# Fitting a minibinder to a winged helix-turn-helix protein

The target is a winged helix-turn-helix domain-containing protein from an uncultured Acetatifactor species, and the sequence used here may be just one domain of it.

Target sequence: MSCWCVLKRNECSQNVYRMDNVAIHEKEHMVLLDGNPVELKPMEYSLLLMLVRHPNMVFSREQLLQEVWGDRYFGETRTVDNHIAILRKKLNWSEKIVTVHRVGYKLEVR

The site is mostly helical. At its center, the target helix running from R78 to K89 presents polar D81 and N82 alongside nonpolar I84, A85 and I86. The site also takes in the target's R61, R102 and Y105, and a patch around M43 and W69.

The starting design, a 69-residue minibinder: ENYTILLARRDEESGDIYFVFEDKNGNFYYATKGKVYLADDDDGPYPEVPFSAKQLKALIKLAEEFLAQ

Predicted complex (target, then binder):
């Protein structure tokens, strides 16, 4: 059984997201895979956080670009594809981050 | 050399294949319209990386096989 939980023990805004063997310590911008730190670049982390906050929701590349990159992006949706591919690899989530053909991407939670 | 395709999609209008791949050292690249670029940066344009026509043809074949799964 995979579930997301939010732990608010230390500070009012601190959250920890857990999915399978990945834990995300939001305040520290720290991601653990099987208890081991995984280094994510800032936008890789932001993309991951967007996906884990909305499990099973399909986002278009344009939606992800706007929601994660906002005004700082130079106008190409390919950066979304690149970051999805890198997240899949770094987290061993090739089966968890699902391409929804002609629509976009989702984080699939069972 | 061993390359792993991580993502591939086809542009519906042009028929071009776009794909992201990794080399044995963990460097990430993307390929579009017959050219390869570095893919491992959050901010802005990535430099083109020269690949031979032979390497690119082999990579495109792998990406087509990935799409066919």
């Amino acid at each position: 059984m995979s579930c997301w939980c939010v732990l608010k023990r230390n500070e009012c805004s601190q959250n920890v997201y857990r999915m399978d063997n990945v834990a995300i310590h939001e305040k520290e911008h720290m991601v653990l895979l099987d208890g081991n730190p995984v280094e994510l670049k800032p936008m890789e982390y932001s993309l991951l956080l967007m996906l884990v906050r909305h499990p099973n929701m399909v986002f278009s590349r344009e939606q992800l670009l706007q929601e994660v990159w906002g005004d700082r992006y130079f106008g190409e949706t390919r950066t979304v594809d690149n970051h999805i591919a890198i997240l899949r690899k770094k987290l061993n989530w090739s089966e968890k981050i699902v391409t929804v053909h002609r629509v976009g991407y989702k984080l699939e939670v069972r | 050399e061993n390359y792993t395709i991580l993502l591939a999609r086809r542009d519906e209008e042009s028929g071009d294949i776009y794909f992201v791949f990794e080399d044995k050292n963990g460097n990430f690249y993307y390929a579009t319209k017959g050219k390869v670029y570095l893919a491992d940066d959050d901010d802005g344009p990535y430099p083109e990386v020269p690949f031979s026509a032979k390497q690119l043809k082999a990579l495109i074949k792998l990406a087509e096989e990935f799409l066919a799964q």

The binder lays three strands against the central helix, while a loop carrying its residues 39 to 43 reaches toward the target's M43. Each mutant below is compared with its parent, the best design up to that point. Nothing here has been measured: structures and outcomes alike come from computational prediction.

## The strands across the central helix

The first mutant changes L to I at position 7. Against the target, it is predicted to perform far worse than the parent. On the binder's first strand, L7 rests against the target's D81, I84, A85 and Y105, but with isoleucine no reliable complex emerges. The two side chains are the same size, so branching next to the backbone may be the problem.

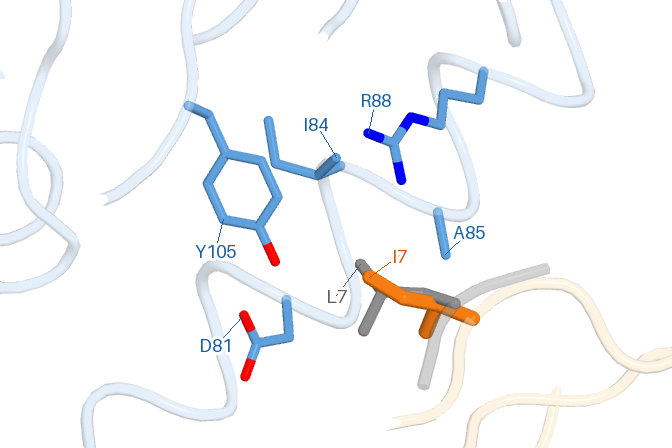
L to I at position 7, with the old side chain in gray, the new one in orange, and target D81, I84, A85, R88 and Y105 in blue. In every panel, a dashed line is a polar contact in that particular model; the text counts only contacts that most of the models share.

The next mutant combines L to F at position 6 with Y to W at position 18. Binding-wise, it is predicted to be severely impaired. In the parent, L6 touches the target's A85 and K89, while Y18, on the second strand, lies against target R78 and D81 and hydrogen-bonds to N82 and the R78 backbone. The mutant cannot be placed with confidence, and the extra bulk at either position could be responsible.

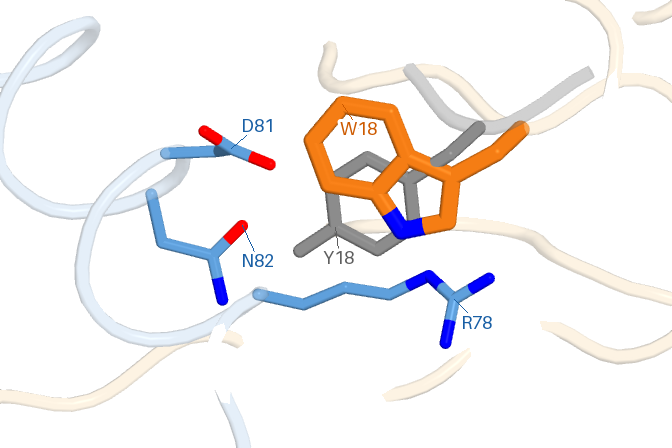
Y to W at position 18, beside target R78, D81 and N82.

After V to Y at position 20, predicted binding is far worse than the parent's. The binder's V20 sits on the second strand, against the target's N82 and A85. With tyrosine there is no convincing bound arrangement, perhaps because a large ring has no room so close to the helix.

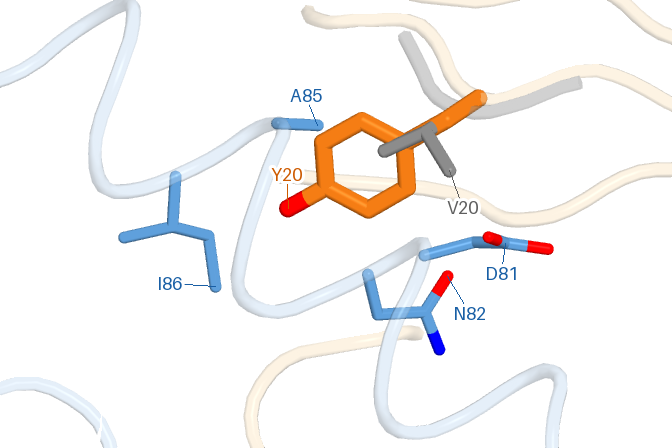
V to Y at position 20, with target D81, N82, A85 and I86.

With Y to F at position 3 and F to I at position 28, modelled recognition of the target is poorer. The binder's Y3 is a loop residue with no lasting target contact, whereas its F28, on the third strand, covers target I86 and K89. Losing that ring is a plausible cause, but the changes are not separated and the mutant's placement is uncertain.

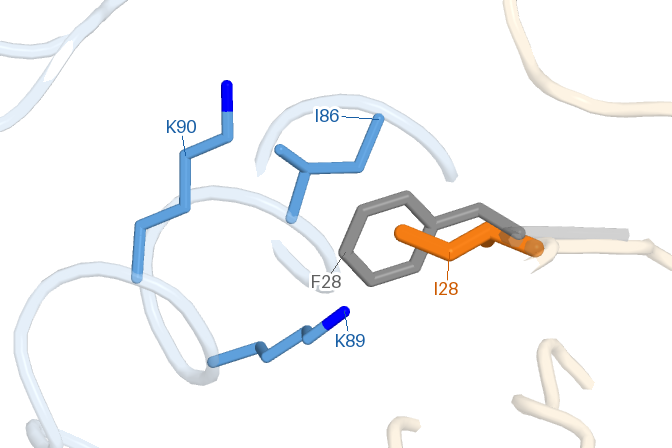
F to I at position 28, near target I86, K89 and K90.

Changing Y to L at position 30 pushes predicted binding sharply downward. The binder's Y30, also on the third strand, leans on the target's R78 and N82. Leucine yields no dependable complex, which suggests that this polar patch prefers a flat or polar side chain.

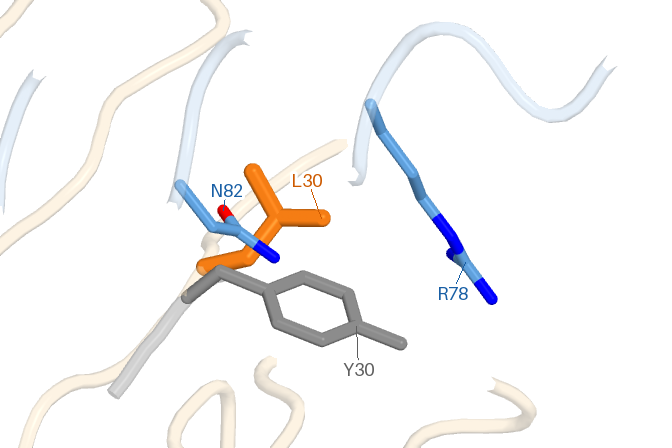
Y to L at position 30, with target R78 and N82.

Y to E at position 18 is expected to weaken the complex. Glutamate forms a salt bridge with the target's R78 but gives up tyrosine's packing and hydrogen bonds. The binder also shifts, and its L7 comes away from target I84 and Y105. Pairing charges apparently does not make up for the ring, and the starting design is still the parent.

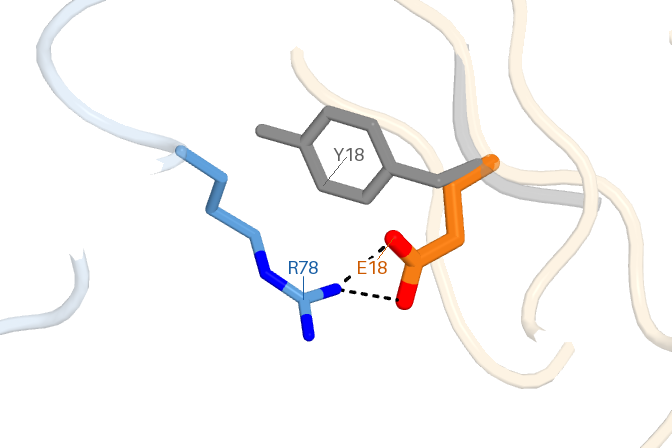
Y to E at position 18 beside target R78, with the old binder laid onto the new pose.

## The loop and its neighboring strands

Another mutant pairs L to F at position 7 with D to Y at position 43. Against the target, it is predicted to perform better than the parent. The binder's F7 still touches target D81 and Y105 but loses I84. In the loop, position 43 trades a salt bridge with target R72 for packing against M43, W69 and Y73, all good partners for an aromatic ring, and the backbone of binder D42 gains a hydrogen bond to target W69. This mutant alone cannot divide the credit, and both changes carry forward.

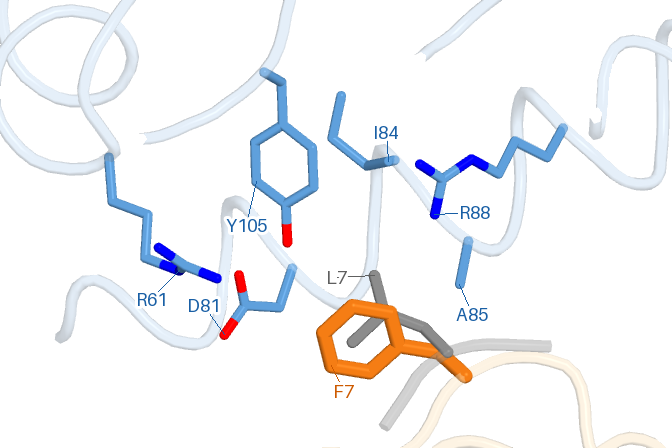
L to F at position 7, among target R61, D81, I84, A85, R88 and Y105.

Next come R to Y at position 9 and Y to D at position 43. In terms of predicted binding, the mutant is badly impaired. The parent's R9, on the first strand, forms a salt bridge with the target's D81, despite lying near the target's positive R61. The mutant removes both that arginine and the loop's ring at 43, and it has no well-defined position on the target.

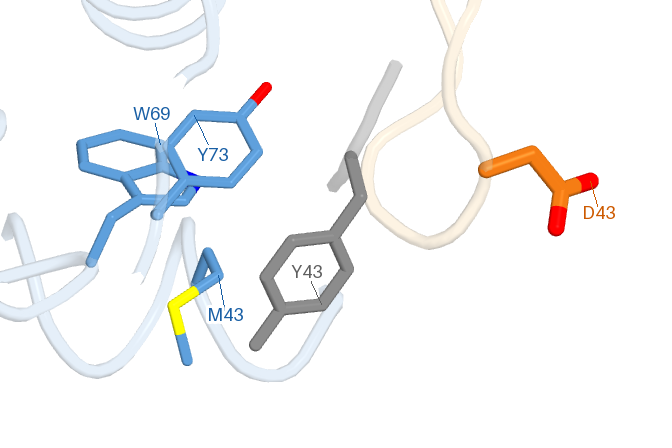
Y to D at position 43 near target M43, W69 and Y73, with the mutant laid onto the parent's pose.

After V to T at position 20 and Y to D at position 43, computed binding is far worse than the parent's. Threonine hydrogen-bonds to the target's N82 in place of valine's packing, while aspartate only grazes target F74. The loop rearranges too, with binder D41 taking over from D42 against target M43. Either change could contribute to the drop.

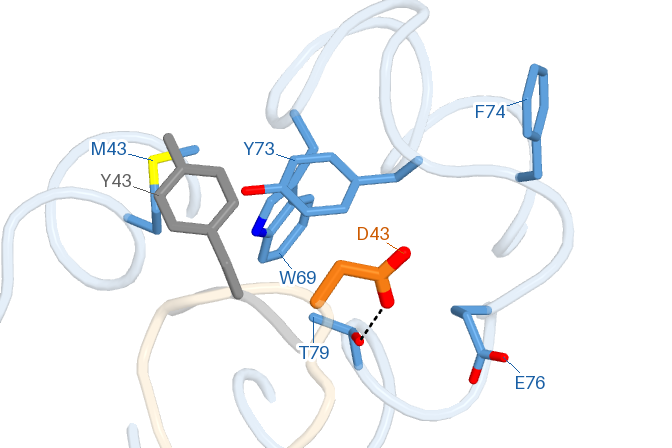
Y to D at position 43, with target M43, W69, Y73, F74, E76 and T79.

When Y to L at position 30 is tried on the current parent, predicted recognition of the target is much poorer. The ring that meets target R78 and N82 is gone, and again no trustworthy complex results. Leucine fares the same way in both backgrounds.

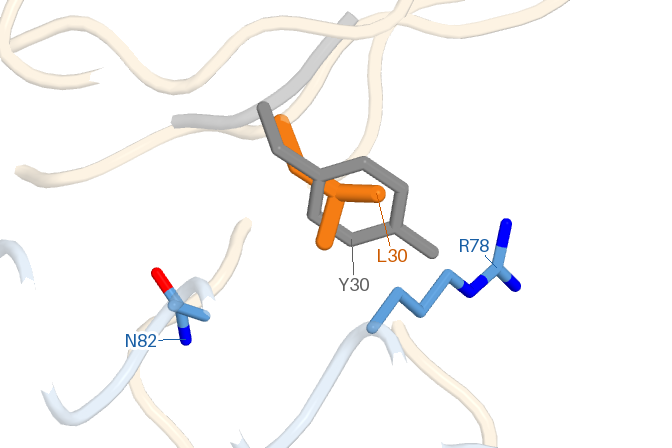
Y to L at position 30, next to target R78 and N82.

R to G at position 9 pushes modelled binding downward. Glycine makes no stable target contact, so the salt bridge to target D81 disappears, and the binder's loop contacts also shift. Relief from the repulsion with target R61 seems not to cover the loss, and glycine may loosen the strand as well.

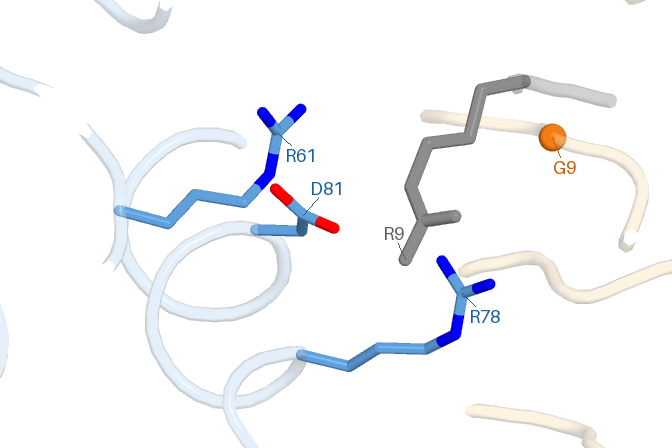
R to G at position 9, with target R61, R78 and D81.

D to W at position 42 is expected to weaken the complex. The binder's D42 nestles against target M43 and hydrogen-bonds to that residue's backbone and to target H83. Tryptophan finds no consistent contact at all. A small hydrogen-bond acceptor appears to suit this spot, even with the target's negative E44 close by.

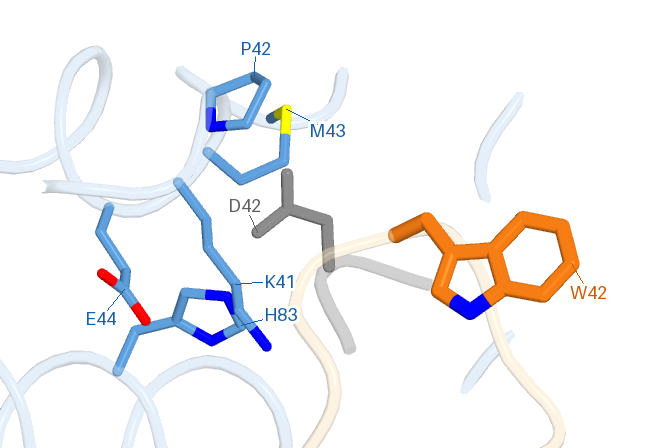
D to W at position 42, near target K41, P42, M43, E44 and H83.

## Around the target's R78 and D81

The next mutant carries D to E at position 11 and Y to F at position 18. It is predicted to outperform the parent against the target. Binder D11 has no regular partner, but the longer glutamate reaches target R78 to form a salt bridge. Binder F18 loses the hydroxyl's hydrogen bond to target N82 while holding a ring against R78 and D81. Either change may be behind the gain, and both pass into the new parent.

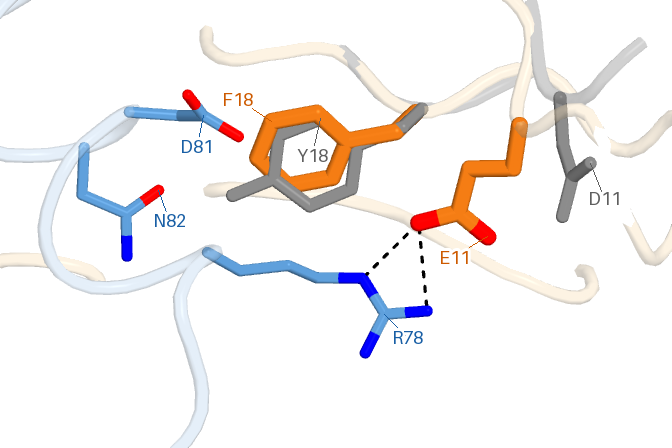
Y to F at position 18 and D to E at position 11, with target R78, D81 and N82.

With F to L at position 7, predicted binding is improved. Leucine recovers the contact with target I84 while keeping D81, A85 and Y105, and the binder's R9 now settles against target R61 and D81. Leucine seems the better shape, and it is kept. This also suggests that the earlier gain from changing positions 7 and 43 together comes from the tyrosine.

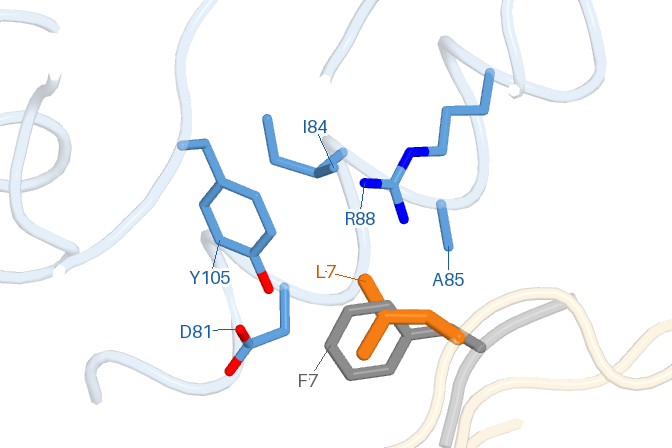
F to L at position 7, among target D81, I84, A85, R88 and Y105.

After R to L at position 9 and E to L at position 11, modelled binding is far worse than the parent's. The salt bridges to target D81 and R78 vanish, and the leucines merely brush the surface. Nonpolar side chains probably have little to offer this highly charged area, though the two effects cannot be told apart.

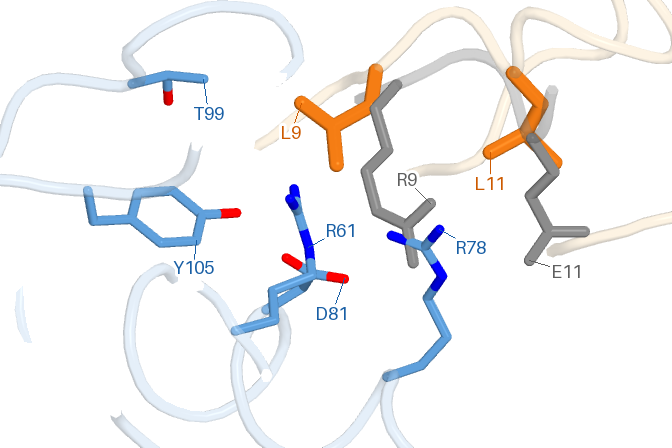
R to L at position 9 and E to L at position 11, with target R61, R78, D81, T99 and Y105.

## From the target's W69 to its N82

In the mutant with Y to Q at position 43, computed recognition of the target is much poorer. The parent's tyrosine lies against target W69, whereas glutamine touches target Y73 instead. As the only change, this is direct evidence that the tyrosine matters, probably through aromatic packing against the tryptophan.

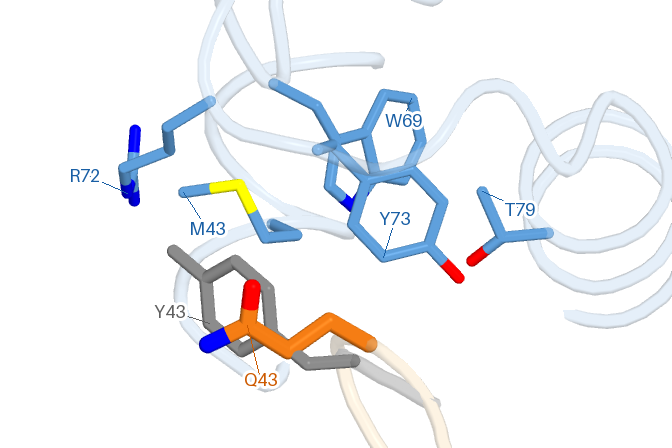
Y to Q at position 43, near target M43, W69, R72, Y73 and T79.

Together, F to Y at position 18 and Y to D at position 43 push predicted binding steeply downward. Binder Y18 regains its hydrogen bonds to target N82 and the R78 backbone. Binder D43, however, has no lasting contact, and neighboring D42 loses its backbone hydrogen bond to target W69. The pattern fits a need for the ring at 43, although position 18 may share in the loss.

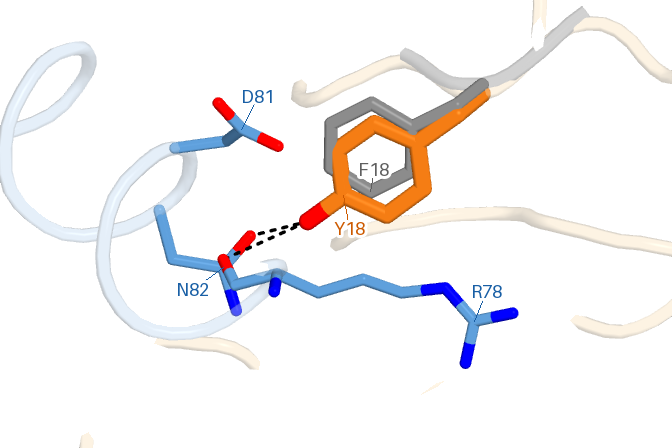
F to Y at position 18, beside target R78, D81 and N82.

A to Q at position 39 is expected to weaken the complex greatly. This loop alanine touches the target's N82, and glutamine extends to I86 as well. Elsewhere, binder L7 loses target I84 and binder Y30 loses target R78. The longer side chain may be nudging the strands out of place.

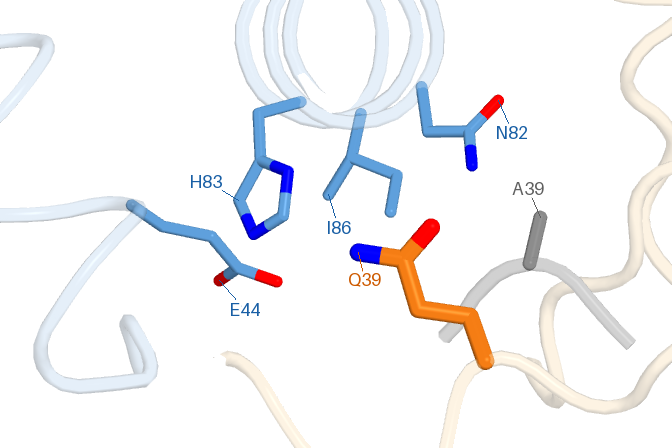
A to Q at position 39, with target E44, N82, H83 and I86.

The mutant with Y to H at position 30 is predicted to perform better than the parent. Histidine keeps the packing against target R78 and N82 and adds hydrogen bonds to both, so a compact polar ring seems well matched here. The backbone of binder L6 also gains a hydrogen bond to target R88, and binder Y46 meets target T79, though binder E11 loses its salt bridge. The change is kept.

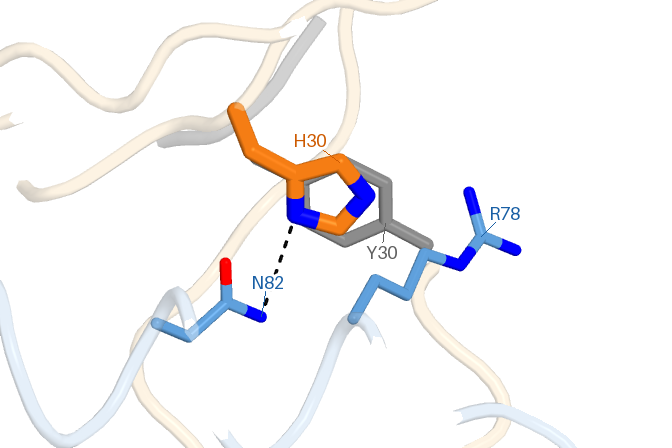
Y to H at position 30, with target R78 and N82.

## The whole interface

That mutant is the best design overall, with a confidently modelled interface and far better predicted binding than the start. It carries D to E at position 11, Y to F at position 18, Y to H at position 30 and D to Y at position 43.

Final sequence: ENYTILLARREEESGDIFFVFEDKNGNFYHATKGKVYLADDDYGPYPEVPFSAKQLKALIKLAEEFLAQ

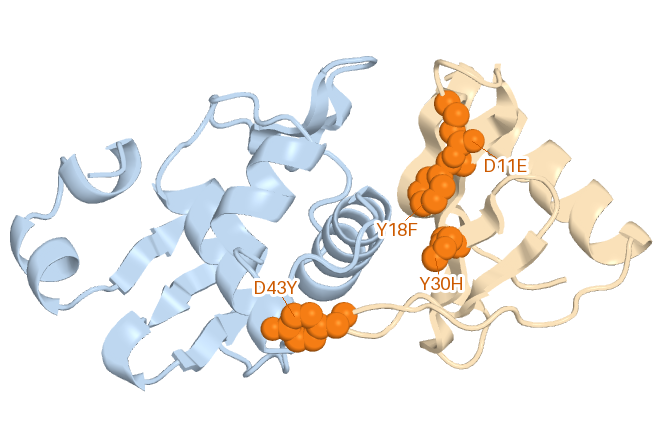
The final complex, with the target in pale blue, the binder in pale orange, and side chains that differ from the start as orange spheres.

Along the target's central helix, the predictions favor a close fit from the binder's strands: leucine at 7, arginine at 9 to pair with target D81, a phenylalanine-sized ring at 18, and histidine at 30 for target R78 and N82. Valine at 20 is worth retaining, as is phenylalanine at 28 on weaker evidence. The value of glutamate at 11 remains unclear.

In the binder's loop, they favor a small alanine at 39, a hydrogen-bonding aspartate at 42, and tyrosine at 43 against the target's M43 and W69. They disfavor isoleucine at 7, extra bulk at 20, 39 or 42, stripping the charge from 9, and giving up the rings at 18, 30 or 43.